A phenylalanine juts from a strand of the target, a DUF4780 domain-containing protein from Psylliodes chrysocephalus. That strand, a neighbouring helix and nearby loops form the site for a 74-residue minibinder with two helices joined by a loop.

Target sequence: MYGISYKDAATSHLKVAIIDKTNPYGKITAEREILVKNTLMAELDKTVLYASCSKTKPPIFRFWTHSGEIMRVTCDDDLTLEWLKIKVPTLKIWKGATITIVRMDELPKLTKAALWIQREAQA

Starting binder: SEEAEELEEMIENMEEFIEIFGEKAREFEEERAQAGEDEEYEDDENAESLTLMRYKRMAPILAELKKLLRALQQ

A model of the two together, with the target as the first chain:
Amino acid sequence: MYGISYKDAATSHLKVAIIDKTNPYGKITAEREILVKNTLMAELDKTVLYASCSKTKPPIFRFWTHSGEIMRVTCDDDLTLEWLKIKVPTLKIWKGATITIVRMDELPKLTKAALWIQREAQA
Amino acid sequence: SEEAEELEEMIENMEEFIEIFGEKAREFEEERAQAGEDEEYEDDENAESLTLMRYKRMAPILAELKKLLRALQQ
């Protein structure tokens, strides 16, 4: 096992979570994860097709995982991350969907803040 | 046949993208196999590389473009 390299530190921002802001902890169920993934894949198809017309670099994602009801995506580069940042908020797949992305290293902070807000609302 | 020439260029660019995605998919699978000793990739037994998924989806798209090209040429 190796320690964290300078390369890993320089690319840590490429690891993001796609969350539903209306749910506690930003959770997305397995059924809804499938809808989000399929919709994003359809958008990628269009983007790759447009890129083929203009000979521009298409988005490239390294990994996509779903565990603990959190969607985790690792982008290959900044261009891919910017694509994701633009597309994810436009996803209106189900009524009331408010989908966004956050950095993986900021996820515990959002979870703690969401718990605090829920406690305030109950008071 | 201006439309056919544009479509041929799109097909060539798409074939180049497929080559790039194939290379990236292999690279990512090698990283994943090597990281089997690393905790980063152990959290999702059902994970599939999006690049591999992207690669698999491109073949049908390319096939449709080639079908369209044949229709335009006759």

The structures, and every gain or loss in binding, are computed predictions that no measurement has checked. Each trial mutates the baseline, the best design so far, and is compared with it.

What happens when N13Q lengthens an amide in the binder's first helix?

Result: The mutant scores below the baseline. Asn13 hydrogen-bonds to the backbone of target Ser52 and rests against Ser52 and Lys55. With glutamine, the model cannot place the binder reliably, so we can only suspect that the longer side chain spoils this fit.

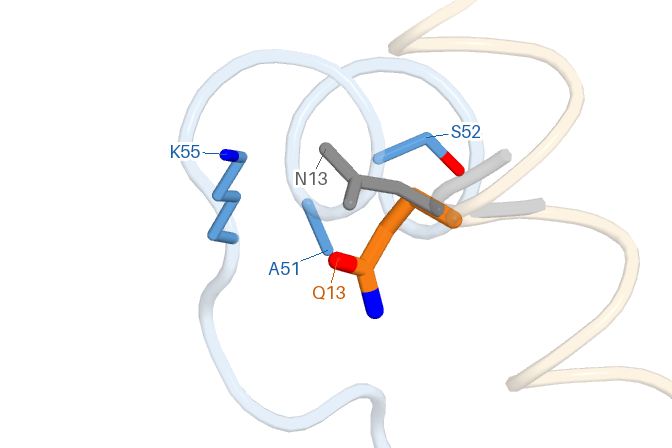
N13Q near target Ala51, Ser52 and Lys55, with the old side chain gray, the new one orange and target residues blue. The close-ups each come from a single predicted structure, whose polar contacts are dashed; the text goes by what most predictions agree on, which may be fewer bonds.

What does R32V, further along that helix, do?

Result: The two designs score about level. Arg32 lies against the target's strand phenylalanine, Phe63, while valine keeps no lasting contact. Binder Met53 also leaves target Lys37. Neither loss seems costly here, and the baseline stands.

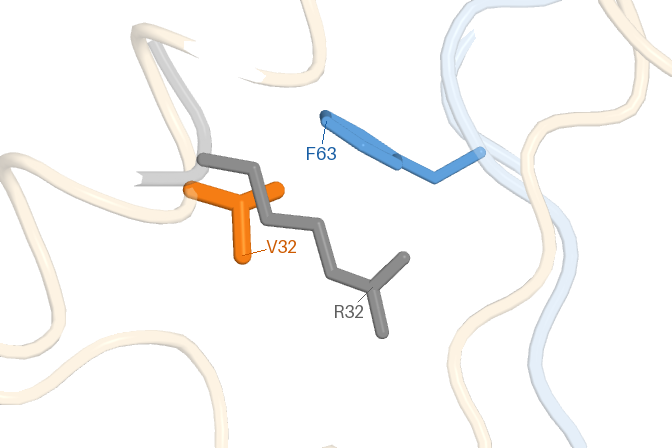
R32V beside target Phe63.

How does R54Q, which removes a charge from the second helix, fare?

Result: This design is more likely to bind, by the model, and becomes the baseline. Arg54 touches target Leu44 and forms a salt bridge with Asp45; glutamine retains only Leu44. Binder Lys24 also slips off target Ile60. These losses do not explain the gain, though binder Arg57 also pairs with Asp45 and may make another positive charge unnecessary.

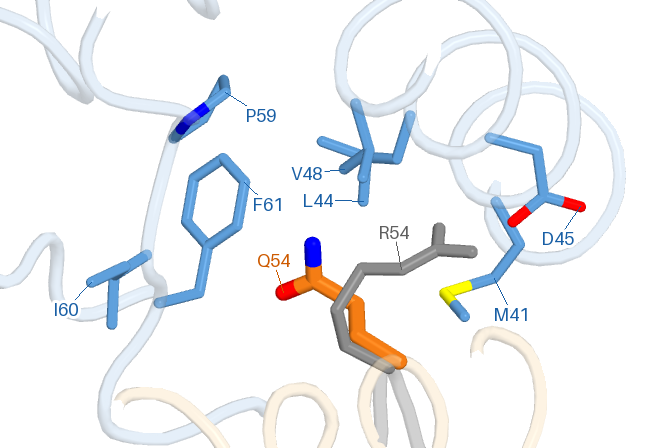
R54Q among target Met41, Leu44, Asp45, Val48, Pro59, Ile60 and Phe61.

What about E40S, in the binder's loop?

Result: The score hardly moves, and Glu40 stays. Although it pairs with target Lys15 in the starting design, it has no persistent partner in this baseline, and serine finds none either.

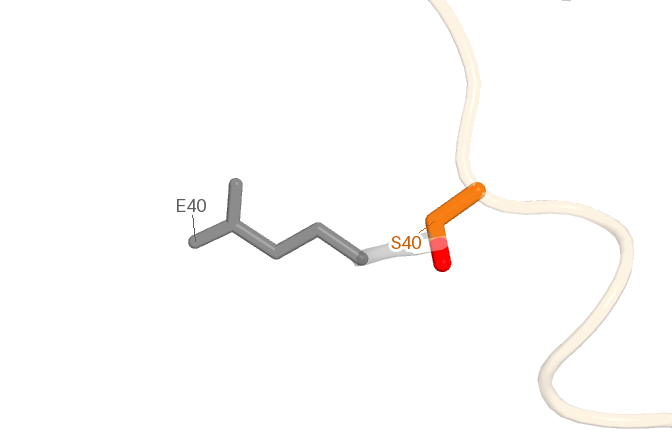
E40S, with the old binder laid onto the new pose and no target residue near enough to draw.

What comes of adding a hydroxyl to the first helix with F28Y?

Result: The mutant scores above the baseline and replaces it. Phe28 lies against target Ile60, Arg62 and Phe63. Tyrosine gives up Ile60, keeps the others and hydrogen-bonds to target Asp76, while binder Leu50 gains a backbone hydrogen bond with Arg62. Tyrosine probably suits this spot because it offers both a ring for the strand and a donor for the carboxylate.

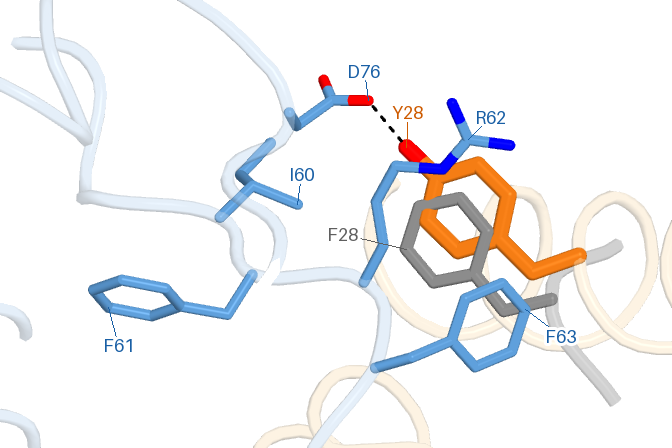
F28Y with target Ile60, Phe61, Arg62, Phe63 and Asp76.

Suppose M10F and F17I add one ring to the first helix and remove another?

Result: The pair is less likely to bind, by the model. Phe10 extends methionine's contact with target Cys53 to Leu49 and Ser52, and Ile17 keeps phenylalanine's partners, Ala51, Ser52 and Pro58. Binder Phe21 gains target Val48, but Met14 loses it, and binder Leu50 loses Phe63 and its bond to Arg62. The binder may sit differently, though neither mutation can be blamed alone.

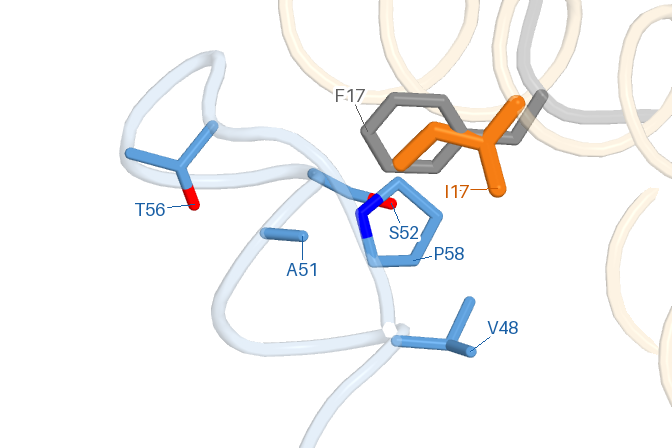
F17I with target Val48, Ala51, Ser52, Thr56 and Pro58.

What does R32V do now that the baseline carries Gln54 and Tyr28?

Result: This time it scores below the baseline. Valine touches target Phe63 as arginine does, while binder Met58 loses target Val48. The local contacts do not explain the drop, but a mutation's effect can depend on the surrounding sequence.

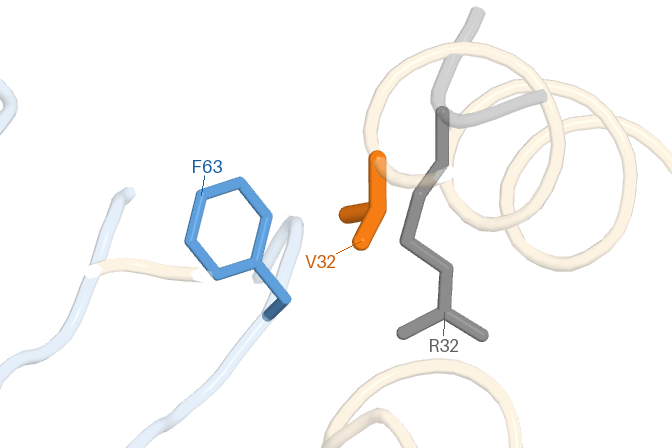
R32V next to target Phe63.

How does the binder's loop take E48T?

Result: By the model, binding becomes less likely. Glu48 forms a salt bridge with target Lys37 and a backbone hydrogen bond with Trp64. Threonine, short and uncharged, only grazes Phe63 and Trp64, and binder Met53 loses target Met41. Glutamate plausibly helps hold the loop against the strand.

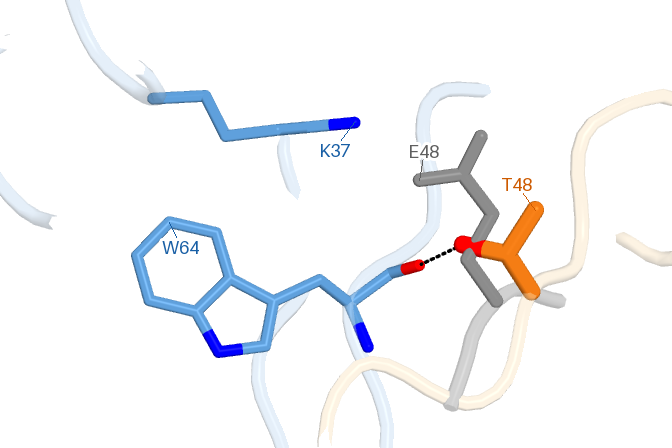
E48T with target Lys37 and Trp64.

What if R32E reverses the charge at binder position 32?

Result: The design is about as likely to bind as before, by the model, and Arg32 stays. Glutamate merely brushes target Phe63, where arginine makes fuller contact, so positive charge appears unnecessary here.

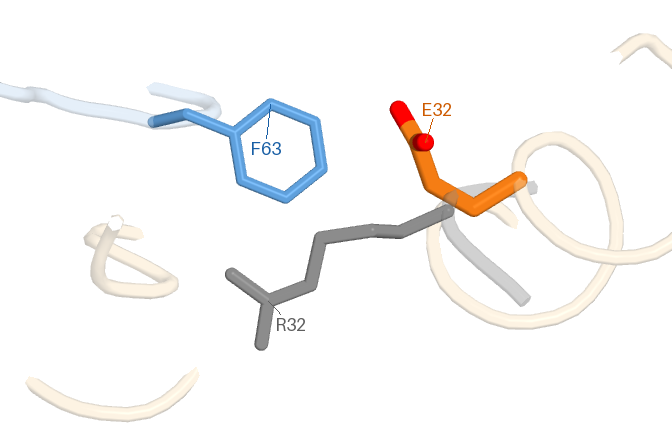
R32E beside target Phe63.

How do M14L and F21Q, both in the first helix, fare together?

Result: They score below the baseline. Met14 lies against target Val48 and Leu49, and Phe21 against Pro58 and Ile60. Leu14 only skims Val48 and Ser52, and Gln21 scarcely reaches Ile60. Binder Phe17 and Arg32 also lose contacts, while Met10 and Lys24 gain some. A polar amide may cover this hydrophobic patch poorly, but the trial cannot separate the mutations.

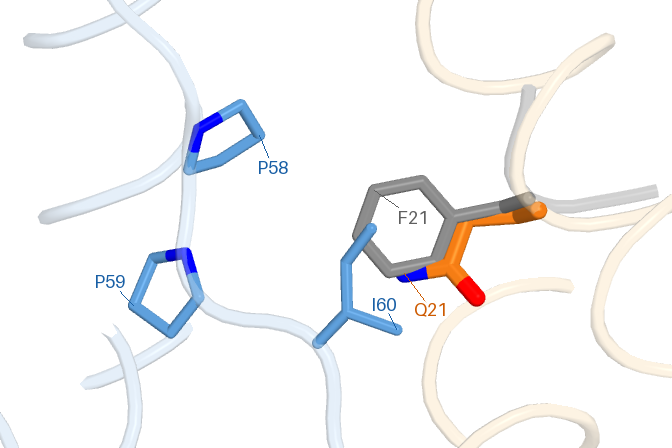
F21Q with target Pro58, Pro59 and Ile60.

What follows from R57N with L65F in the second helix?

Result: The design is far less likely to bind, by the model. Arg57 lies along target Met41 and forms a salt bridge with Asp45. Asparagine hydrogen-bonds to Asp45 but lacks the charge and misses Met41. Phe65 meets target Leu49 as leucine does, and binder Ile61 loses Asp45. The lost salt bridge is a suspect, though both mutations could contribute.

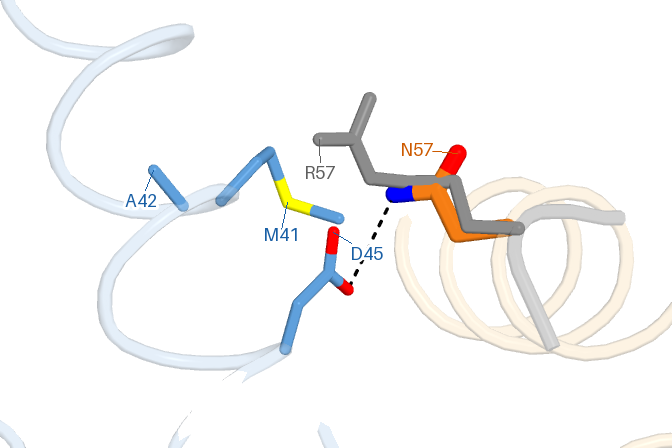
R57N with target Met41, Ala42 and Asp45.

And R57Q with L65T at the same positions?

Result: This pair falls far below the baseline. Glutamine removes the charge facing target Asp45, and threonine puts a small polar group where leucine meets target Leu49. The predicted pose is too uncertain to yield new contacts.

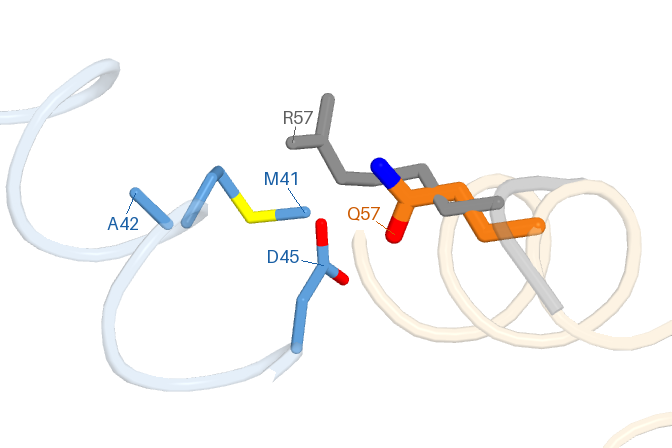
R57Q with target Met41, Ala42 and Asp45.

What does R57F do on its own?

Result: By the model, binding is much less likely. The ring touches target Met41 and Asp45 but cannot form a salt bridge. Binder Asn13 loses target Lys55, and Leu50 loses its hold on target Arg62 and Phe63. With only position 57 changed, this supports the inference that Asp45 needs a positive partner there.

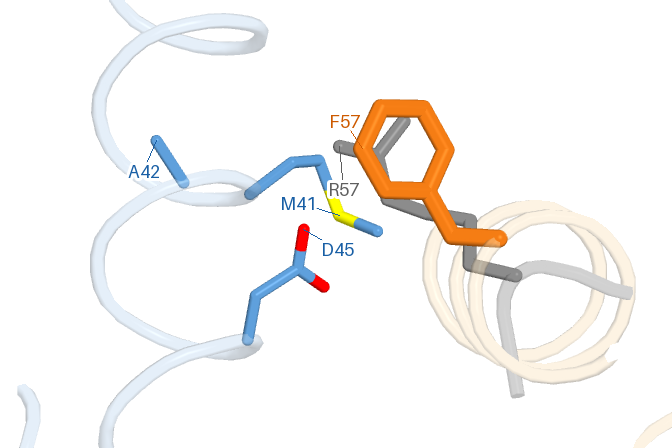
R57F with target Met41, Ala42 and Asp45.

How does a ring fare at position 32, with R32F?

Result: It scores roughly even with the baseline, which stands. Phenylalanine takes over arginine's contact with target Phe63. Binder Tyr28 settles against target Asp76 and binder Asp43 hydrogen-bonds to target Ser67, yet these additions bring no clear benefit.

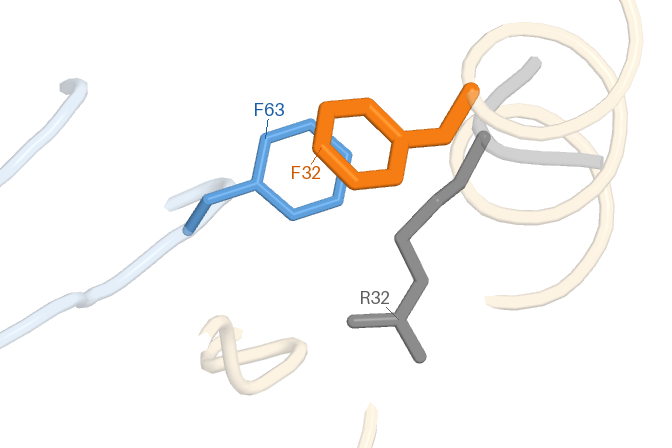
R32F beside target Phe63.

What happens when T51D puts an acid in the second helix?

Result: The score drops far below the baseline. Thr51 hydrogen-bonds to the backbone of target Phe61 through both its own backbone and its side chain. Aspartate keeps only the backbone bond; binder Tyr28 also loses its bond to target Asp76, and Arg32 leaves target Phe63. A carboxylate cannot donate a hydrogen bond as a hydroxyl does, which may unsettle the pairing with the strand.

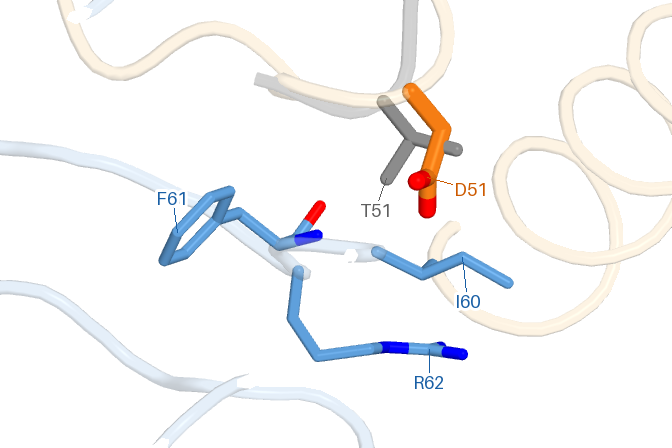
T51D with target Ile60, Phe61 and Arg62.

What about F17N, a small amide in place of a first-helix ring?

Result: The mutant is far less likely to bind, by the model. Phe17 spans target Ala51, Ser52 and Pro58, whereas asparagine reaches only Pro58. Binder Met14 loses target Val48, and Leu50 again loses Arg62 and Phe63. Hydrophobic bulk here probably helps seat the whole binder.

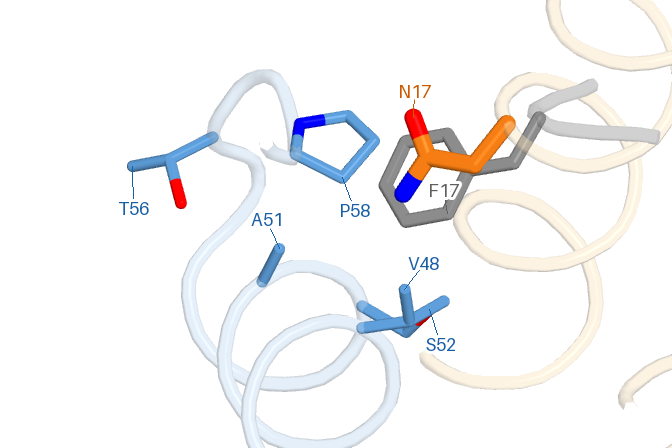
F17N with target Val48, Ala51, Ser52, Thr56 and Pro58.

What do M14L and L50M, one in each helix, do together?

Result: The pair scores above the baseline and is carried forward. Met50 keeps leucine's contacts with target Phe61, Phe63 and Trp64 and the backbone bond to Arg62, and also reaches Met41. Leu14 touches target Val48 and Leu49 more lightly than methionine does, but binder Met10 gains Leu49 and Ser52, and Phe21 gains Val48. Binder Ile61 loses Asp45, and Leu65 loses Leu49. Flexible methionine may fill the aromatic pocket better, although neither mutation is tested alone.

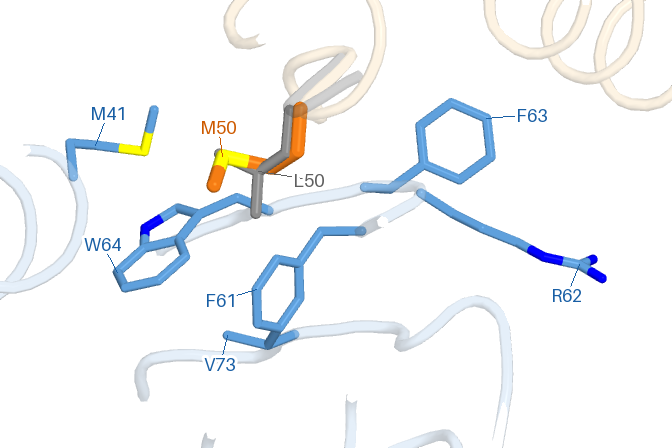
L50M among target Met41, Phe61, Arg62, Phe63, Trp64 and Val73.

The best design carries M14L, F28Y, L50M and R54Q. It scores far above the start, and its interface is predicted with confidence.

Final binder: SEEAEELEEMIENLEEFIEIFGEKAREYEEERAQAGEDEEYEDDENAESMTLMQYKRMAPILAELKKLLRALQQ

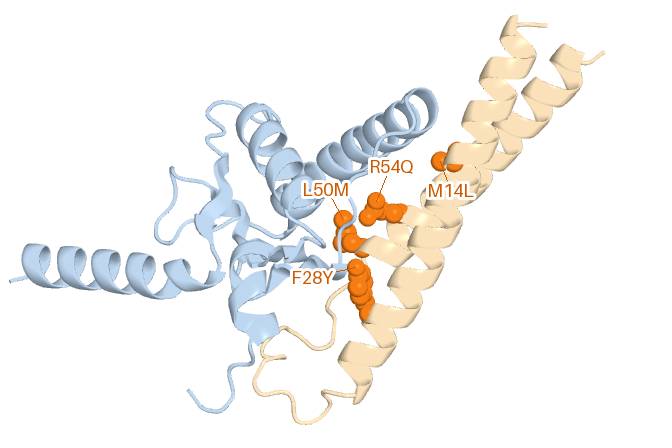
The final complex, with the target pale blue, the binder pale orange and side chains that differ from the start as orange spheres.

So what does this target want? Along its strand, the predictions favor hydrogen bonds backed by hydrophobic contact: binder Tyr28 reaching Asp76, Thr51 bonded to Phe61, and Met50 against Met41 and the aromatic residues. They prefer glutamine to arginine at binder position 54, which in the final model bonds to the backbone of target Pro59 and Phe61.

At the target's helix and the adjoining loop, they favor binder Arg57 opposite Asp45, Glu48 opposite Lys37, a short amide at 13 for Ser52, and hydrophobic bulk at 17 and probably 21. Binder positions 32 and 40 gain nothing from the substitutions tried. The predictions argue against removing the charge at binder position 57 or 48, placing an acid at 51, lengthening Asn13, or making 17 small and polar.